Scientist: The target is an S1 motif domain-containing protein from the Parcubacteria group: MGDDVDGEVTGIVDFGLFLKIEEGLEGLVHISEMDWSLVENPRLLFKVNEKLKARIIEIKDGKISLSIKALKDNPWKDADKKYSKDQKVDAVIIKYNKHGALASIEEGVAGLVHVSEFGTDDKLRATLELGKKYPFTITLFDPKEQKMALTYGEGK

The starting design is a 67-residue minibinder: SRRMKEELERLYEEMERAYEEGNFEEYRRVKKELFSAEVEALFEGYHSGDEELLRFMYEMYDISFFQ

Backbone model:
Amino acid sequence: MGDDVDGEVTGIVDFGLFLKIEEGLEGLVHISEMDWSLVENPRLLFKVNEKLKARIIEIKDGKISLSIKALKDNPWKDADKKYSKDQKVDAVIIKYNKHGALASIEEGVAGLVHVSEFGTDDKLRATLELGKKYPFTITLFDPKEQKMALTYGEGK
Amino acid sequence: SRRMKEELERLYEEMERAYEEGNFEEYRRVKKELFSAEVEALFEGYHSGDEELLRFMYEMYDISFFQ
Repeated sequence: MGDDVDGEVTGIVDFGLFLKIEEGLEGLVHISEMDWSLVENPRLLFKVNEKLKARIIEIKDGKISLSIKALKDNPWKDADKKYSKDQKVDAVIIKYNKHGALASIEEGVAGLVHVSEFGTDDKLRATLELGKKYPFTITLFDPKEQKMALTYGEGK
Repeated sequence: SRRMKEELERLYEEMERAYEEGNFEEYRRVKKELFSAEVEALFEGYHSGDEELLRFMYEMYDISFFQ
């Protein structure tokens, strides 16, 4: 669709929020569509009864899917002008998952530091602490797929 | 619902397999299909009060390395 609508938050669940667009008409913002940056807890960003704008990105079987991030500038659009493979960057550890740690180099742009570099999840977490900044080298950079891999550049 | 959980599990498995095989065309295709399935499940789970489905979806999302 691509139409921008105003809505009022009527419900928040762990990985989605519901917007009343008009009386009897509801849309859903999936957690992946809330921000270009990782959103861990929608309840910290939004409140029931909050009024906000969103873009309709899909209508299927009477269900309206909305995006808040579509109204924001895409940080990956210019990323190929700023970053490249083998470049040194500083990044903040923002999340751990089963494959390693996500490290943010700027708002909305993060890469994966793979656990294999450290051998175990325990070693990864002991070396790269949540919320702290460390030096990395970019080993894979694909802005088309919004994908980046990082290698810890200092100390083992 | 059980049907929705099974579909979501299948799509996550397909997505992970495509990623590990380096088949990024299939990865993108499955990821788009998964998004639509998650939107459907969110609508149904939220409005029916199916908290087990909603928790299942959240746990599955948290362990995804494709975010």

How does it sit?

Colleague: Its second helix lies across the target's strands, with binder V39, L42, F43 and Y46 covering a hydrophobic patch formed by target V13, F15, F18 and L28. Binder F35 and E38 meet target H30. The third helix rests near target F15 and I31, while the first helix and the tail reach target K98. Every structure and outcome here is computed, not measured.

Scientist: The first step is F35→G + Y46→I, in helix 2. F35 touches target H30, E33 and I57, and Y46 touches target V13 and F18. What happens to binding?

Colleague: Predicted binding gets much weaker. I46 keeps those neighbours, but G35 has no lasting contact and the binder shifts. Glycine removes a ring and tends to destabilize helices, though either substitution could contribute.

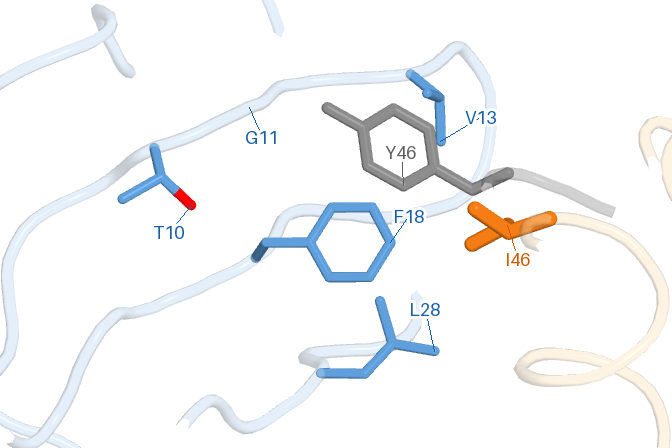
Y46→I near target V13 and F18, with the old side chain gray, the new one orange and target residues blue. Throughout, dashed lines are the polar contacts of just the one model drawn; the discussion ignores those that don't recur across predictions.

Scientist: In E38→D + F65→Y, E38 hydrogen-bonds to target H30, and F65, in the tail, lies against target K98 and H99. Is it true that this variant binds more poorly?

Colleague: No, predicted binding is comparable, so the start remains the running best. D38 keeps the hydrogen bond, while Y65 loses steady contact. A shorter acid seems to serve H30 adequately.

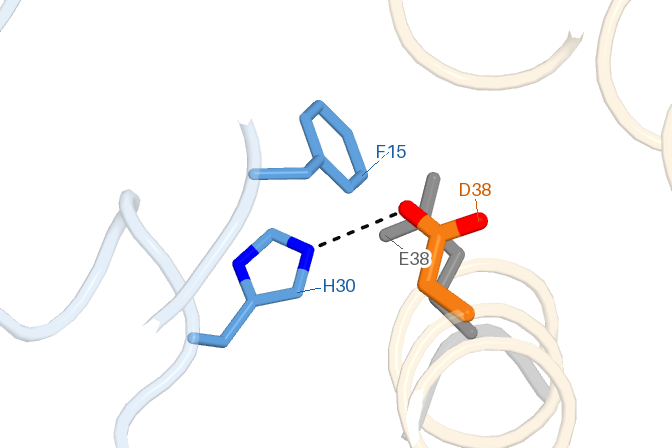
E38→D beside target F15 and H30.

Scientist: L42→W + I63→L: good idea or bad? L42 covers target F15 and L28, and I63, in helix 3, grazes target K98.

Colleague: Bad idea; predicted binding drops sharply. No reliable placement emerges for the binder. Tryptophan may be too bulky for the middle of the patch, but its effect isn't isolated.

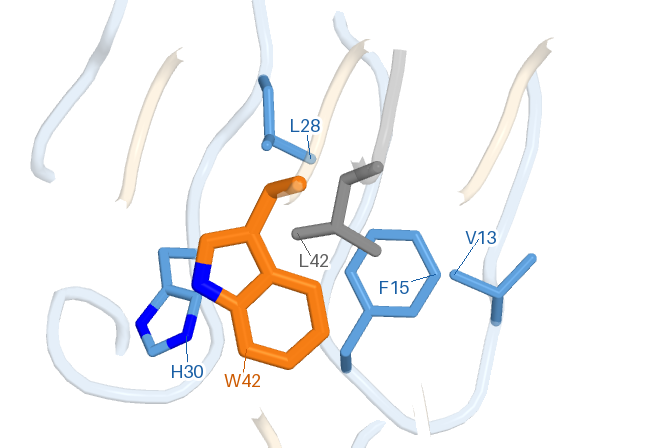
L42→W among target V13, F15, L28 and H30.

Scientist: Y61, in helix 3, leans against target H30 and I31. What happens with Y61→S?

Colleague: Predicted binding is roughly unchanged, and Y61 stays. Serine touches target F15 instead, and binder D62 loses its salt bridge to target K95. Neither that bridge nor the ring appears essential.

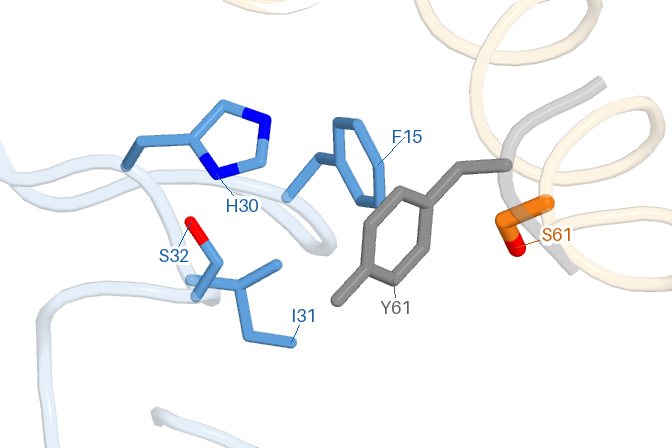
Y61→S near target F15, H30 and I31.

Scientist: Y61→Q + F65→M replaces the rings touching target H30 and I31, and K98 and H99. Does it bind more poorly than the running best?

Colleague: No, it is predicted to bind similarly and isn't kept. Q61 meets target F15, and M65 only brushes H99. Both rings seem dispensable.

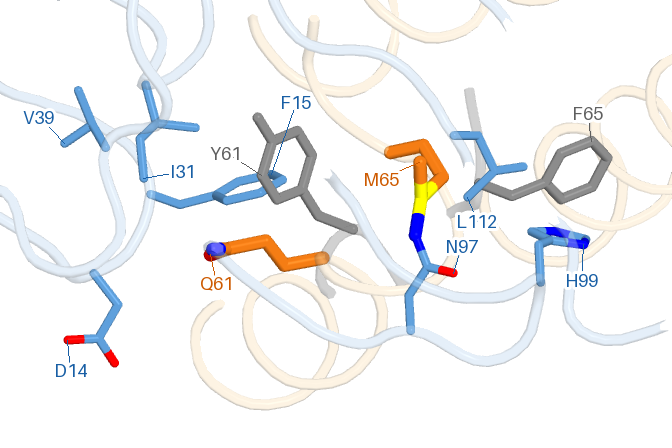
Y61→Q + F65→M near target F15, I31, N97 and H99.

Scientist: Is M57→L + F65→G a good idea? M57, in helix 3, touches target F15, and F65 touches target K98 and H99.

Colleague: Yes, predicted affinity rises, making this the running best. L57 stays on F15, G65 skims target N97 and H99, and binder F66 now rests against H99. Leucine may fit F15 more snugly, or glycine may let the tail settle; the step can't separate them.

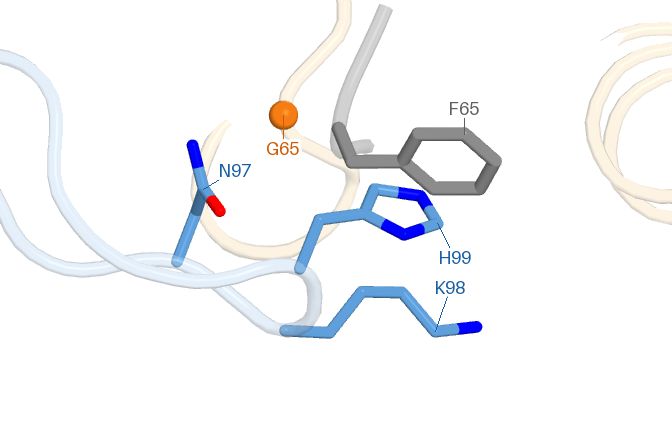
F65→G beside target N97, K98 and H99.

Scientist: E16, in helix 1, forms a salt bridge with target K98, and L54, in helix 3, grazes target V13. What happens with E16→K + L54→K?

Colleague: Predicted binding gets far weaker, with no dependable docking. K16 could repel K98, while K54 puts charge by a hydrophobic patch and may disturb the binder's fold.

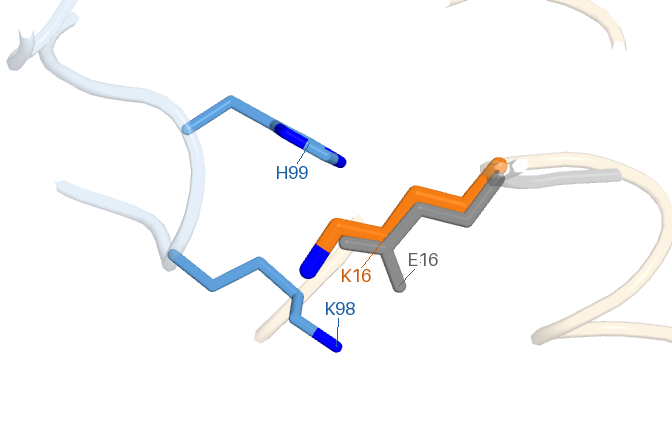
E16→K near target K98 and H99, with the variant laid onto the earlier design's pose.

Scientist: In F43→V + L57→F, F43 spans target F18, E26, G27, L28 and K63, and L57 touches target F15. Would you expect poorer binding?

Colleague: Yes, much poorer in the prediction. V43 retains only K63, F57 has no steady partner, and the binder moves. Valine probably can't fill the ring's space, although F57 may also fit badly.

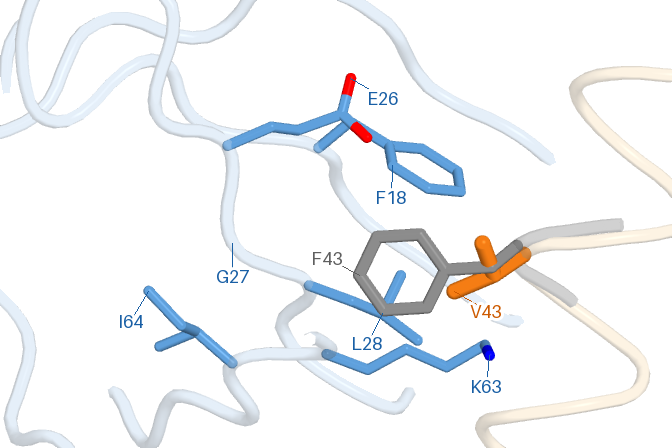
F43→V among target F18, E26, G27, L28 and K63.

Scientist: F35→M + V39→I: good or bad? F35 touches target H30, E33 and I57, and V39, a turn along, touches target L28.

Colleague: Bad; predicted binding drops. M35 keeps H30 and E33 but loses I57, while I39 touches L28 and H30. A flexible chain may replace the ring poorly, or isoleucine may crowd H30.

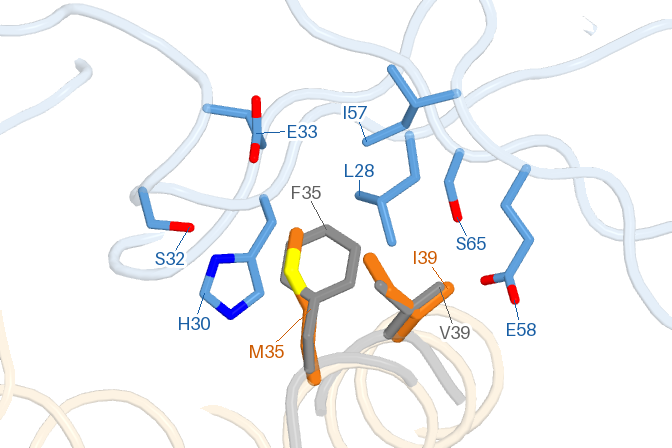
F35→M + V39→I near target L28, H30, E33 and I57.

Scientist: What happens with F35→N alone, at that same spot by target H30, E33 and I57?

Colleague: Predicted binding gets much weaker. N35 makes no sustained contact. This isolates position 35 and suggests that a small polar side chain can't replace a broad ring against H30.

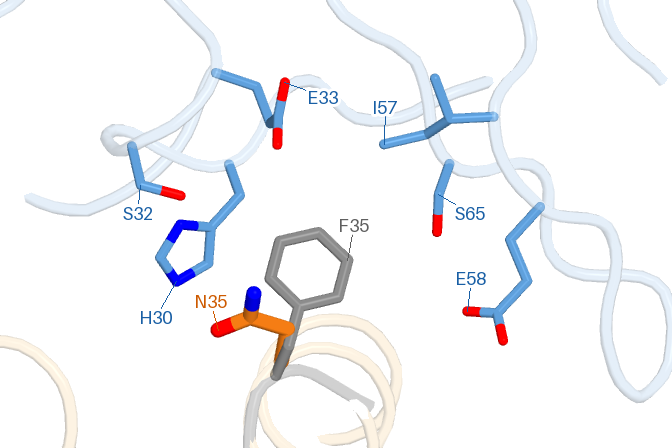
F35→N near target H30, E33 and I57.

Scientist: In E16→Q + H47→R, E16 pairs with target K98, and H47, in helix 2, hydrogen-bonds to target E26. Is this variant the poorer binder?

Colleague: Yes, by a wide predicted margin. Q16 loses steady contact, and R47 hardly reaches E26, despite their opposite charges. Both polar links go together, so neither loss can take the blame alone.

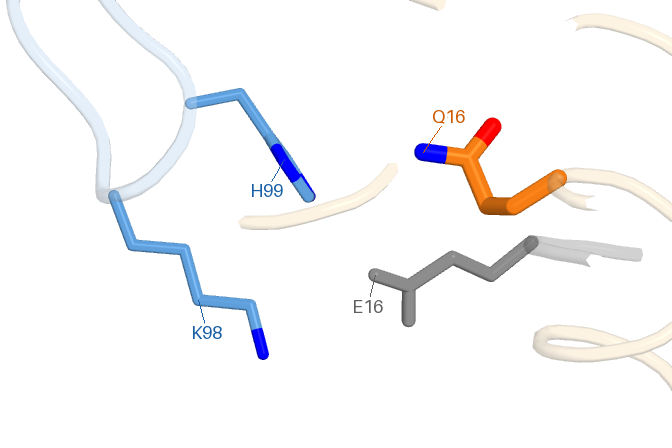
E16→Q beside target K98 and H99.

Scientist: In the running best, I63 makes a backbone-to-backbone hydrogen bond with target K98. Is I63→E a good idea?

Colleague: Yes, predicted affinity rises, and E63 is carried forward. It only grazes K98, so the contacts don't explain the gain. An acid may simply suit the positive charge nearby.

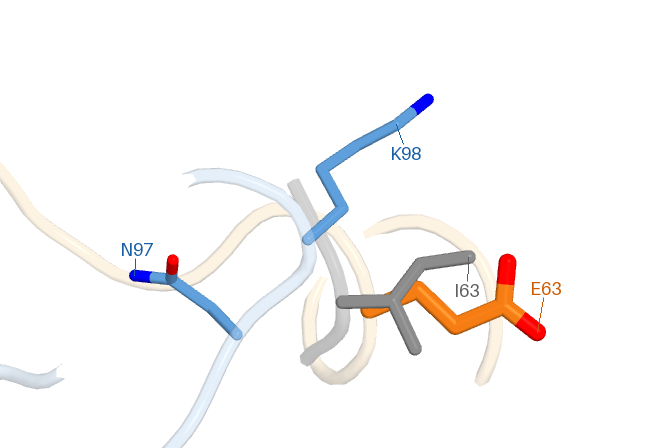
I63→E near target N97 and K98.

Scientist: What happens with E20→D + F66→Y? E20, in helix 1, brushes target H99, and F66, in the tail, brushes target N97 and L102.

Colleague: Predicted binding gets weaker. D20 loses touch, and Y66 skims target L112. Binder E16 loses its salt bridge, and binder Y19 moves from target H99 toward K147. Small changes at the edge seem able to rearrange their neighbours.

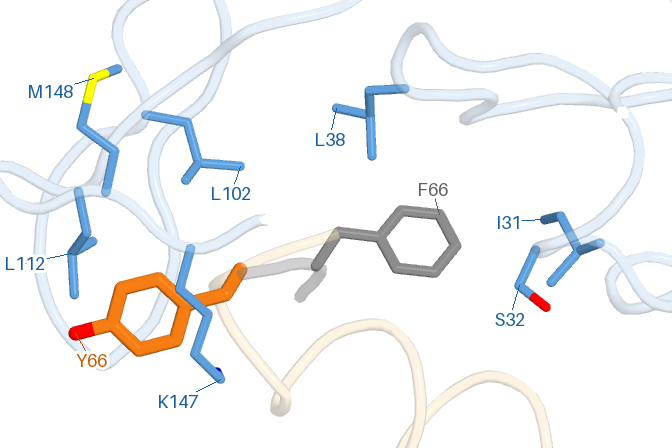
F66→Y near target L38, L102 and L112.

Scientist: E38 now rests against target F15 and hydrogen-bonds to target H30. Does E38→H bind more poorly than the running best?

Colleague: Yes, the predicted loss is large. H38 still hydrogen-bonds to H30 but leaves F15, and binder E40 ends up near the like-charged target D61. A hydrogen bond alone apparently isn't enough.

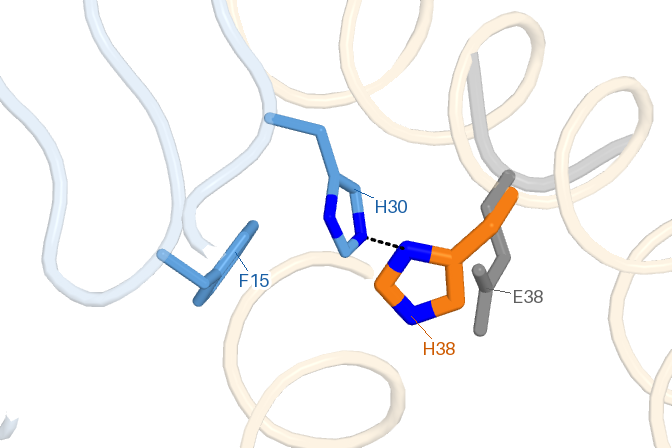
E38→H beside target F15 and H30.

Scientist: And E38→I, at the same position by target F15 and H30: good or bad?

Colleague: Bad; predicted binding falls steeply. I38 makes only glancing contact with H30. Isoleucine has no polar group to offer it, and the acid is again missing.

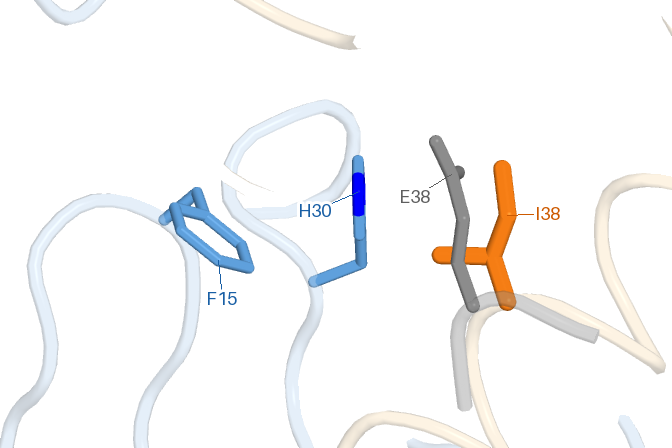
E38→I beside target F15 and H30.

Scientist: What happens with F35→Y + Y58→K? F35 touches target H30, E33 and I57, and Y58, in helix 3, touches target D14.

Colleague: Predicted binding improves, giving a new running best. Y35 keeps a ring against H30. K58 touches target D14 and I31 and hydrogen-bonds to the backbone of target E40, while binder L54 settles on target V13. Lysine plausibly suits those acidic surroundings, though either substitution could supply the gain.

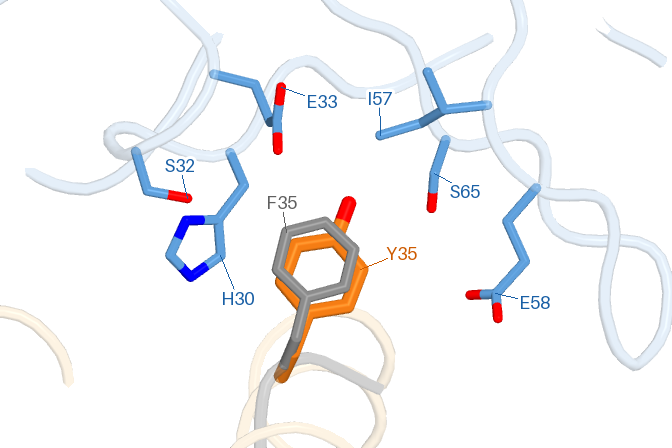
F35→Y near target H30, E33 and I57.

Scientist: E16 now has a salt bridge to target K98 and a hydrogen bond to target H99. Does E16→N bind more poorly?

Colleague: No, predicted binding is comparable, and E16 stays. N16 just brushes H99, while binder Y19 finds target L140 and K147, perhaps compensating.

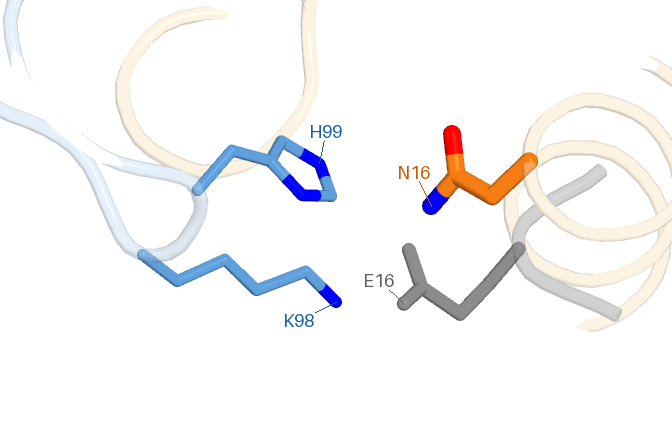
E16→N beside target K98 and H99.

Scientist: E16→A removes the polar group facing target K98 and H99 altogether. Good idea or bad?

Colleague: Neither; predicted binding holds steady, so the running best stands. A16 grazes H99, and binder E20 gains a hydrogen bond to target H114. The salt bridge looks dispensable here. That points to L54→K and H47→R in the earlier losses, although those steps used a different background and different residues at 16.

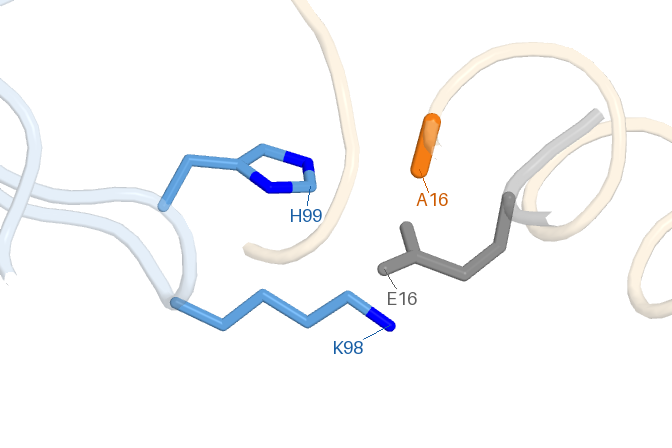
E16→A beside target K98 and H99.

Scientist: What happens with E38→F, replacing the acid that touches target F15 and hydrogen-bonds to H30?

Colleague: Predicted binding gets much weaker. F38 touches both but lacks the hydrogen bond, and binder L54 and K58 lose their contacts with target V13 and I31. Only aspartate has been tolerated here, suggesting that the carboxylate matters.

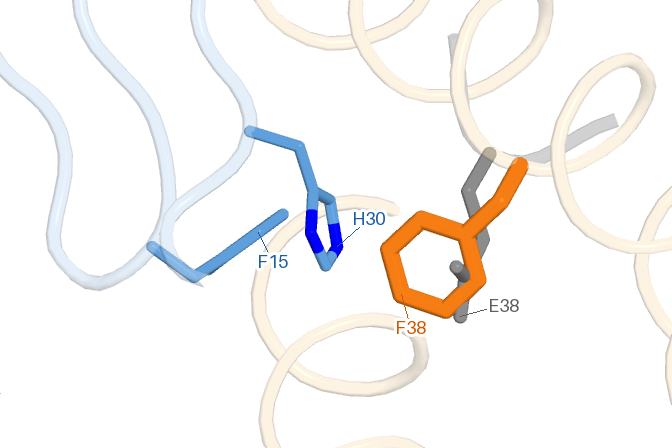
E38→F beside target F15 and H30.

Scientist: Which design is best overall?

Colleague: The one carrying F35→Y + M57→L + Y58→K + I63→E + F65→G. It is predicted to bind far better than the start, with a confidently modelled interface. Its sequence is: SRRMKEELERLYEEMERAYEEGNFEEYRRVKKELYSAEVEALFEGYHSGDEELLRFLKEMYDESGFQ

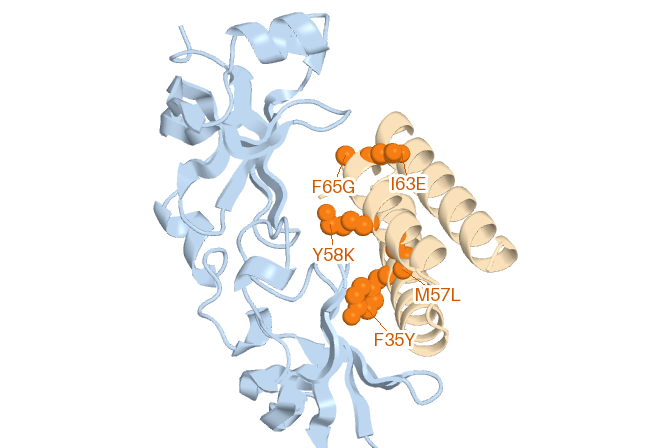
The whole final complex, with the target pale blue, the binder pale orange and side chains that differ from the start as orange spheres.

Scientist: So what does this target want from a binder?

Colleague: The predictions favor a second helix that presents an aromatic ring at 35 and an acid at 38 to target H30. These positions have the clearest evidence. They also favor keeping V39, L42, F43 and Y46 over the hydrophobic patch, and H47 beside target E26, although those were only changed in pairs.

In helix 3, they favor leucines at 54 and 57 against target V13 and F15, lysine at 58 near target D14, and glutamate at 63 near target K98. Of these, only E63 earns its credit alone. Binder positions 16, 61 and 65 are more forgiving, with glycine at 65 in the best design.

The predictions argue against small or flexible side chains at 35 and against losing the acid at 38. More tentatively, they discourage extra bulk at 42 or 57, smaller residues at 43 or 46, arginine at 47, and lysine at 16 or 54.